# Reading a Nanobody Interface with a YpoC Family Protein

A glutamine, whose amide can both donate and accept hydrogen bonds, sits on a helix of the target, a YpoC family protein from an unclassified Psychrobacillus. All three binding loops (CDRs) of the starting nanobody reach it. Every structure and binding effect here is computed rather than measured in a laboratory.

Target: MWKFKDVNFDEEFAQWEQLQHQLTELFKHKSESKIELMSLGIQLFESILVKVEEITFQREEIAQSTVSPLNVSERYEFVLSNSGNYAAFRQLDELFKETKKIIARKRVMERAQATESL

Starting nanobody: QVQLQESGGGLVQAGDSLRLSCAASGRTASLMITGWFRQAPGKEREFVAASGVIDHYADSVKGRFTISRNNAKNTVYLQMNSLKPEDTAVYYCVAGLQGSLLRFRGGGGIDYWGQGTQVTVSS

Predicted structure:
């Protein structure tokens, strides 16, 4: 059984930190390379989503649809449709930050449940 | 501006392996995701595998199929092990200019399709 505390997300978040710094410079200087790095950032974010999806499926949460992305929002669709825009980069950065907080919260909830079972 | 050419299909027995190849030519530097869809007789096209920052697979092939690529040759491979009769289909190499794997898996953001190669698995 997969638990959030046992799955490593640190590499993805560390890679985003590096990409975020690079993208900040590329957008500041209006470099065309920002499109390629935004695509890498999008795929990196989605690798986190896939890991979360696998954890929730293994815990037998009621996921009758085969594979759904984590509640895709208008914010994420904006990022996908506008990946060359600075606003989309900022939105992607916020999605990374929010997802990191969500994972941290789920790890805390898992620990509380385990203590309750003792 | 991108052409995709599949090869490696054929007729095999259940339990056999096959390796499909997809050679890309043209303006390949713009491709963000490359992968495979398949279409069995009388069914709709379905996602098989994609290669981008991560590799992703349909549940029905996970553990049996492996996607890989040789960037120097602009070639993507699909190693298919433990083939079953239900894997019988035309396999299409596909590629997209956009970077979302999840949209690609759902059939969106596919800009180029190959001609397809037939894989037939007999019992």
């Amino acid at each position: 059984m997969w638990k959030f505390k046992d799955v490593n997300f640190d590499e993805e978040f560390a890679q985003w930190e590096q990409l975020q710094h690079q993208l900040t410079e590329l957008f500041k200087h209006k470099s065309e390379s920002k499109i390629e790095l935004m695509s890498l950032g999008i795929q990196l974010f989605e690798s986190i989503l896939v890991k979360v999806e696998e954890i929730t499926f293994q815990r037998e949460e009621i996921a009758q649809s085969t594979v759904s992305p984590l509640n895709v929002s208008e914010r994420y669709e904006f990022v996908l449709s506008n990946s060359g825009n600075y606003a989309a980069f900022r939105q992607l950065d916020e999605l990374f930050k929010e997802t990191k907080k969500i994972i941290a919260r789920k790890r805390v909830m898992e620990r509380a449940q385990a203590t309750e079972s003792l | 501006q991108v052409q995709l050419q599949e090869s490696g299909g054929g007729l095999v027995q259940a339990g056999d392996s096959l390796r499909l190849s997809c050679a890309a030519s043209g303006r390949t530097a713009s491709l963000m995701i490359t992968g495979w869809f398949r279409q069995a007789p009388g069914k709709e096209r379905e996602f098989v595998a994609a290669s981008g920052v991560i590799d992703h697979y349909a549940d029905s092939v996970k553990g049996r199929f492996t996607i890989s690529r040789n960037n120097a040759k602009n070639t993507v491979y699909l190693q298919m092990n433990s083939l079953k009769p239900e894997d019988t289909a035309v396999y299409y190499c596909v590629a997209g200019l956009q970077g979302s794997l999840l949209r690609f898996r759902g059939g969106g953001g596919i800009d180029y399709w190959g001609q397809g190669t037939q894989v037939t698995v007999s019992s």

Numbering is sequential along each chain, not an antibody scheme, making that glutamine target Gln43. Residues belong to the binder unless marked as the target's. Each trial is compared with the parent sequence, the best design so far.

## The loops around target Gln43 and Glu46

Q: My budget covers only variants predicted to improve binding. Does p.Ala29Ser with p.Leu101Tyr qualify?

A: It doesn't; predicted binding goes down. Ala29 in CDR1 has no steady target contact, while Leu101 in CDR3 makes a backbone hydrogen bond to target Glu46. The variant cannot be placed reliably, so contacts do not explain the drop, and neither edit can be singled out.

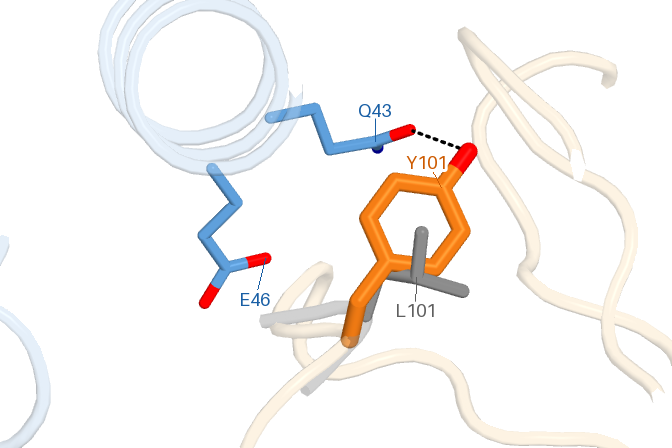
The p.Leu101Tyr edit, with the old side chain gray, the new one orange, and target Gln43 and Glu46 blue. Dashes in these pictures mark polar contacts in a single prediction; only those that persist from model to model count as bonds in the text.

Q: Is p.Ile33Tyr with p.Gly52Lys an upgrade or a downgrade?

A: A predicted downgrade. Ile33 in CDR1 rests against target Gln43, which Gly52 in CDR2 only grazes. Two larger side chains may crowd this spot, but no dependable pose confirms it.

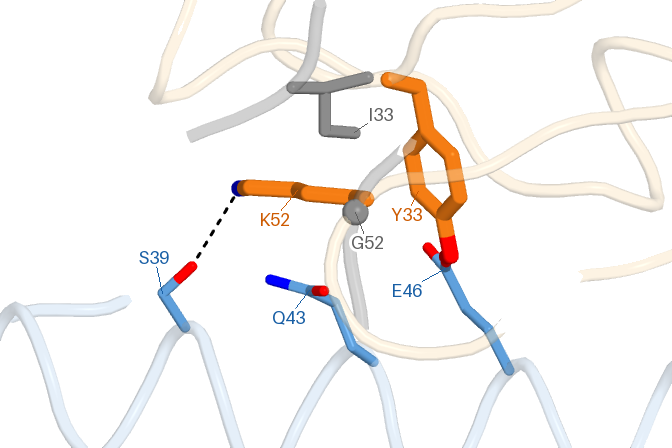
The p.Gly52Lys and p.Ile33Tyr edits with target Ser39, Gln43 and Glu46.

Q: Is p.Met32Arg tolerated without loss of affinity?

A: No, predicted affinity falls. Met32 in CDR1 lies against target Ser39. The arginine variant's placement is uncertain, though a long, charged side chain may fit poorly beside that small, neutral residue.

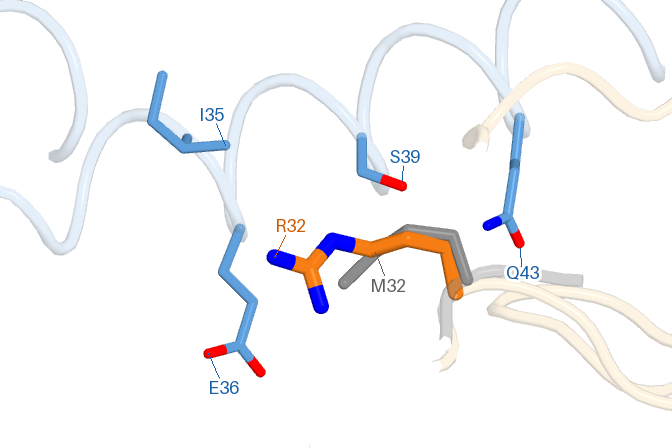
The p.Met32Arg edit with target Ile35, Glu36, Ser39 and Gln43.

Q: Does p.Met32Ala with p.Leu101Tyr give a stronger binder than the parent sequence, or a weaker one?

A: A stronger one, as modelled. Ala32 trades methionine's packing against target Ser39 for a backbone hydrogen bond to target Gln43. Tyr101 keeps the backbone bond to target Glu46 and also meets target Val50. Alanine may let CDR1 settle closer while the ring covers a nonpolar patch, but neither edit is tested alone. Both enter the parent sequence.

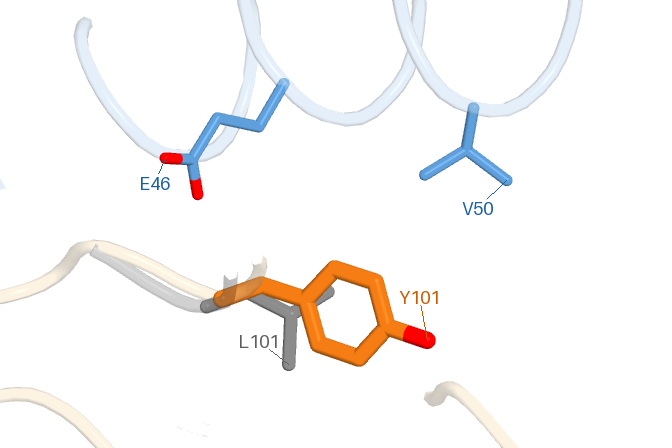
The p.Leu101Tyr edit with target Glu46 and Val50.

Q: Should p.Tyr101Glu be considered a downgrade from the parent sequence?

A: Yes, a predicted downgrade. The edit removes the ring that covers target Val50 and puts a negative charge at a position whose backbone bonds to target Glu46. Repulsion is plausible, although the variant yields no trustworthy pose.

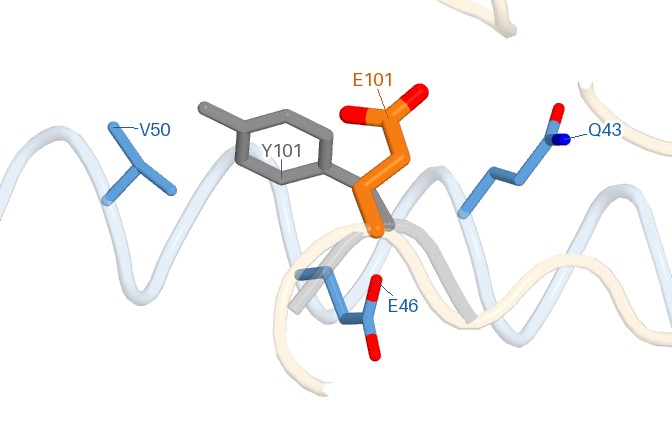
The p.Tyr101Glu edit with target Gln43, Glu46 and Val50.

## The target Val50 patch and the start of CDR3

Q: If only predicted improvements are worth making, does p.His56Ile qualify?

A: It qualifies; computed binding goes up. His56 in CDR2 only brushes target Val50 in the parent sequence, whereas Ile56 packs against it, probably a better match of nonpolar surfaces. Ile54 also gains contact with that valine as Tyr101 leaves it. Target Gln43 gains a hydrogen bond from Tyr101 and a backbone-to-backbone bond with Gly99. The edit is carried forward.

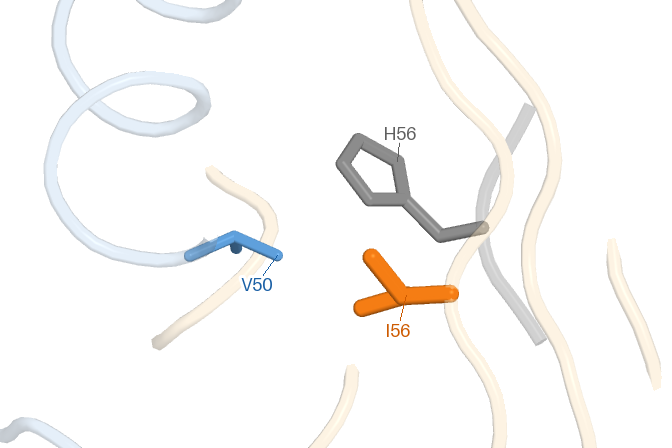
The p.His56Ile edit with target Val50.

Q: For binding to the target, is p.Leu97Pro an upgrade or a downgrade?

A: A large predicted downgrade. Leu97 in CDR3 hardly reaches target Ser39, so that contact explains little, and the variant has no reliable placement. Proline restricts the backbone and lacks an amide hydrogen, so it may distort the loop.

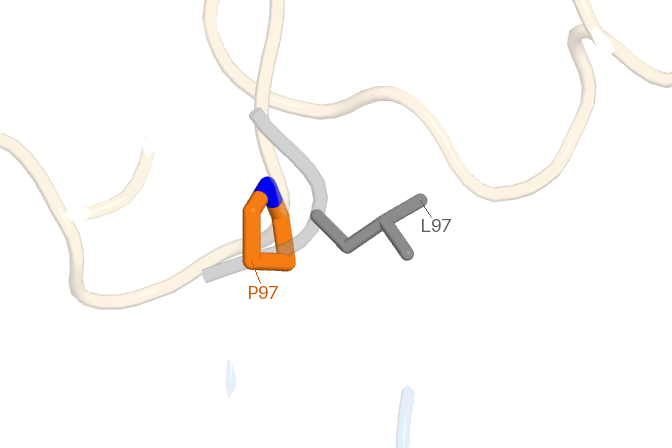
The p.Leu97Pro variant laid onto the earlier design's pose, with no target residue close enough to draw.

Q: Can the binder take p.Ile56Trp without losing affinity?

A: No, it is expected to lose affinity. Trp56 extends beyond target Val50 to touch target Glu46 and Ser47, and binder Lys62 gains a salt bridge with target Glu54. However, Ile54 leaves target Val50, and Gly99 and Tyr101 lose their bonds to target Gln43. The bulky ring seems to gain contacts at its neighbours' expense.

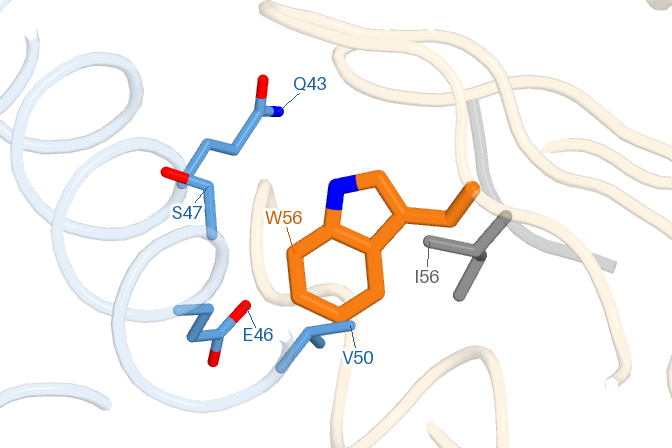
The p.Ile56Trp edit with target Gln43, Glu46, Ser47 and Val50.

Q: Which better describes the p.Ser100Tyr variant, a stronger binder or a weaker one?

A: A weaker binder, by prediction. Ser100 in CDR3 hydrogen-bonds to target Glu46 and sits against target Leu80. Tyr100 keeps the leucine contact and adds target Ile42, but loses the hydrogen bond. The bonds from Gln98 and Gly99 to the backbones of target Leu80 and Gln43 also go, suggesting that a small polar side chain fits better.

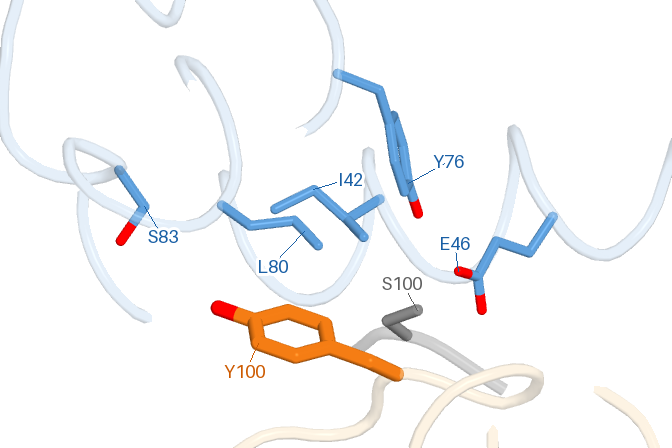
The p.Ser100Tyr edit with target Ile42, Glu46 and Leu80.

Q: Should we count p.Gly52Asn with p.Gly99Ser as a downgrade?

A: Yes, and the predicted loss is large. In the parent sequence, Gly52 skims target Gln43 and Gly99 bonds to its backbone. Either position may need glycine's small size or flexibility, but with paired edits and no credible pose, the cause stays open.

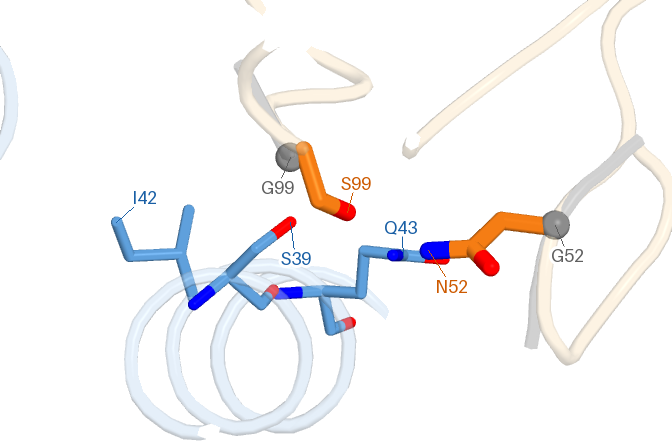
The p.Gly99Ser and p.Gly52Asn variant laid onto the earlier design's pose, with target Ser39, Ile42 and Gln43.

## CDR3 beside the target's Arg59 loop

Q: Does p.Arg105Gln earn a place in a budget reserved for predicted gains?

A: It does; modelled binding rises. Arg105 forms a salt bridge with target Glu53 and a hydrogen bond to the backbone of target Glu60, but presses against the equally positive target Arg59. Gln105 gives up those bonds and only grazes the arginine. Relief from repulsion may outweigh the lost contacts. The edit joins the parent sequence.

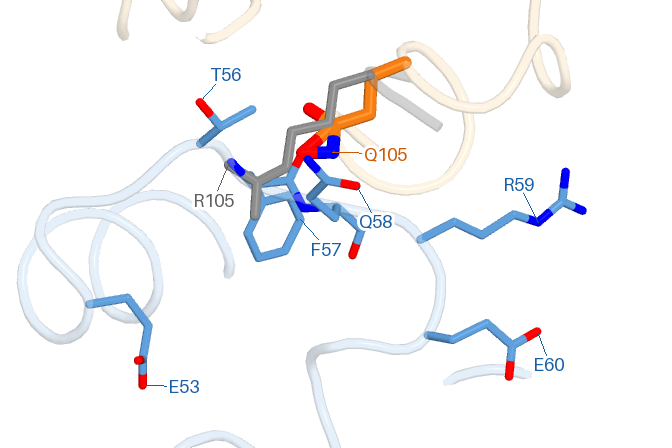
The p.Arg105Gln edit with target Glu53, Arg59 and Glu60.

Q: Is p.Gly108Gln an upgrade or a downgrade?

A: Neither; the prediction is a sideways move. Neither residue holds a steady target contact at this CDR3 position, although Gly99 picks up a backbone hydrogen bond to target Ser39. The parent sequence keeps Gly108.

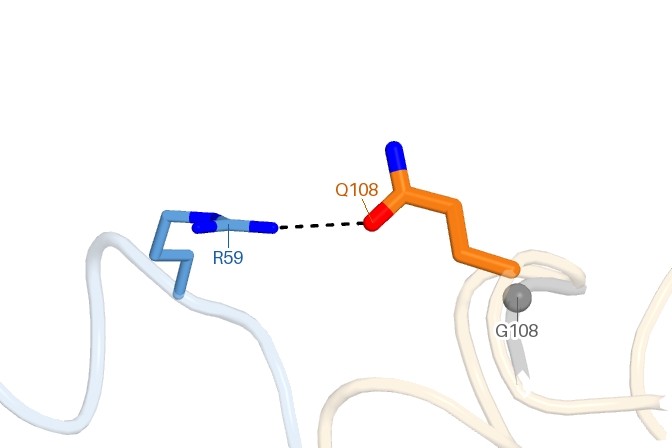
The p.Gly108Gln edit with target Arg59.

## Side chains near target Gln43 and Glu46

Q: Is p.Gly52Thr tolerated without loss of affinity?

A: No, computed affinity drops sharply. Unlike glycine, Thr52 packs against target Gln43 and hydrogen-bonds to it. Yet Val53 and Tyr101 lose their bonds to that glutamine, and Gly99 swaps its backbone-to-backbone bond for a different backbone bond to it. Tyr101 gains packing against target Glu46, apparently too little to offset the disturbed network.

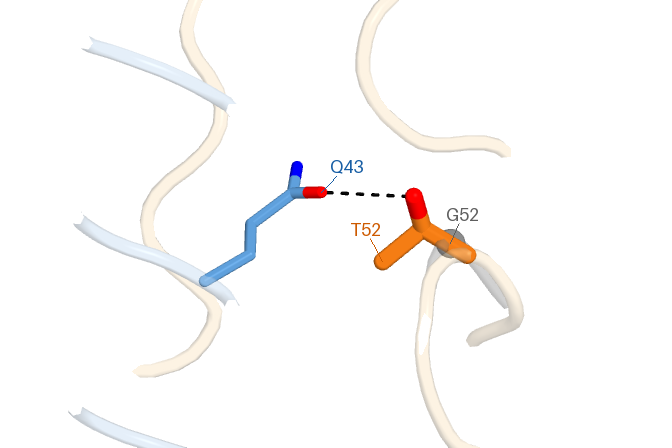
The p.Gly52Thr edit with target Gln43.

Q: Is the p.Gly52Ala variant a stronger binder than the parent sequence, or a weaker one?

A: It is predicted to be far weaker. Ala52 rests against target Gln43, but Gly99 makes the same swap, Tyr101 again loses its bond to the glutamine, and Gln98 stops packing against target Leu80. Even a methyl group seems too much here, consistent with the decline of every variant that replaces Gly52.

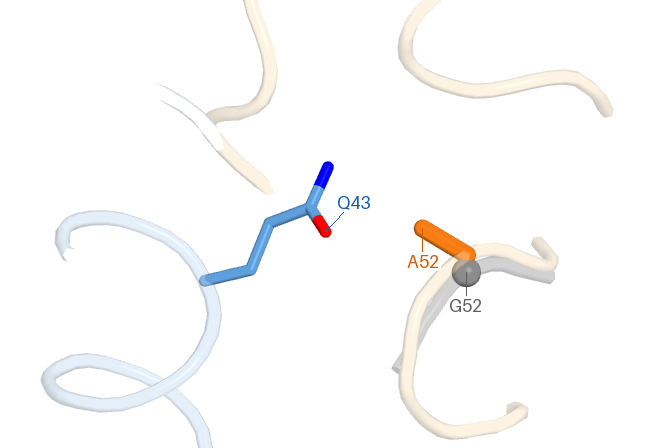
The p.Gly52Ala edit with target Gln43.

Q: Should p.Ile33Met with p.Leu102Glu be considered a downgrade?

A: Yes, a computed downgrade. Met33 contacts target Gln43 more fully than Ile33 does. In CDR3, Glu102 keeps leucine's backbone bond to target Glu46 and its packing against target Ile62, and adds a bond to that isoleucine's backbone. However, it stops packing against target Glu46 and brings negative charge near target Glu46 and Glu61, while Gly99 loses its bond to target Gln43. Repulsion may contribute, but the edits are not tested separately.

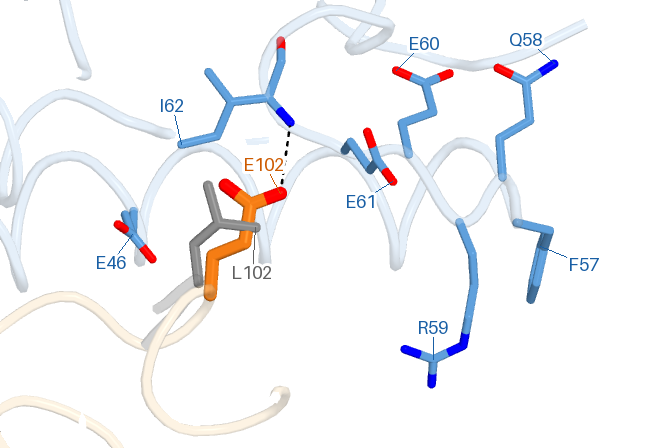
The p.Leu102Glu edit with target Glu46, Glu61 and Ile62.

## The whole interface

The best design carries p.Met32Ala, p.His56Ile, p.Leu101Tyr and p.Arg105Gln. It is predicted to bind far better than the starting nanobody, with moderate confidence in the modelled interface.

Final nanobody: QVQLQESGGGLVQAGDSLRLSCAASGRTASLAITGWFRQAPGKEREFVAASGVIDIYADSVKGRFTISRNNAKNTVYLQMNSLKPEDTAVYYCVAGLQGSYLRFQGGGGIDYWGQGTQVTVSS

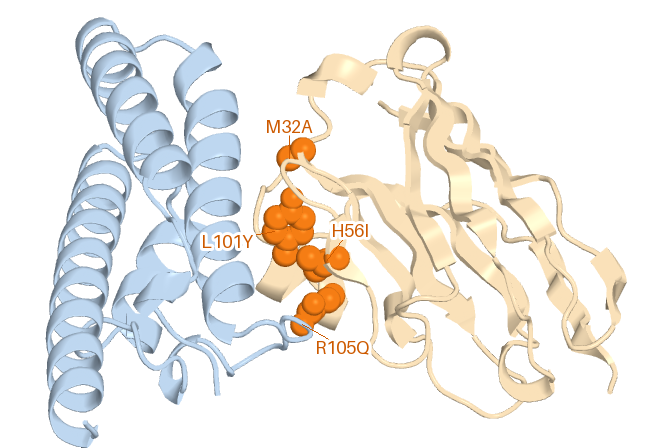
The final complex, with the target pale blue, the binder pale orange and side chains that differ from the start as orange spheres.

The predictions favor a binder that surrounds target Gln43 with hydrogen bonds from Tyr101 and the backbones of Ala32, Val53 and Gly99, leaving position 52 as glycine. They favor small, polar Ser100 beside target Glu46, supported by the backbones of Tyr101 and Leu102, and medium-sized nonpolar side chains, Ile54 and Ile56, over target Val50. Gln98 and Arg103, both untested, meet target Leu80, with the arginine also pairing with target Glu77. Neutral glutamine suits position 105, beside target Arg59.

The predictions disfavor arginine at 32, proline at 97, bulky aromatics at 56 and 100, and negative charge at 101 and possibly 102. Above all, they disfavor extra contacts gained at the cost of the hydrogen bonds around target Gln43.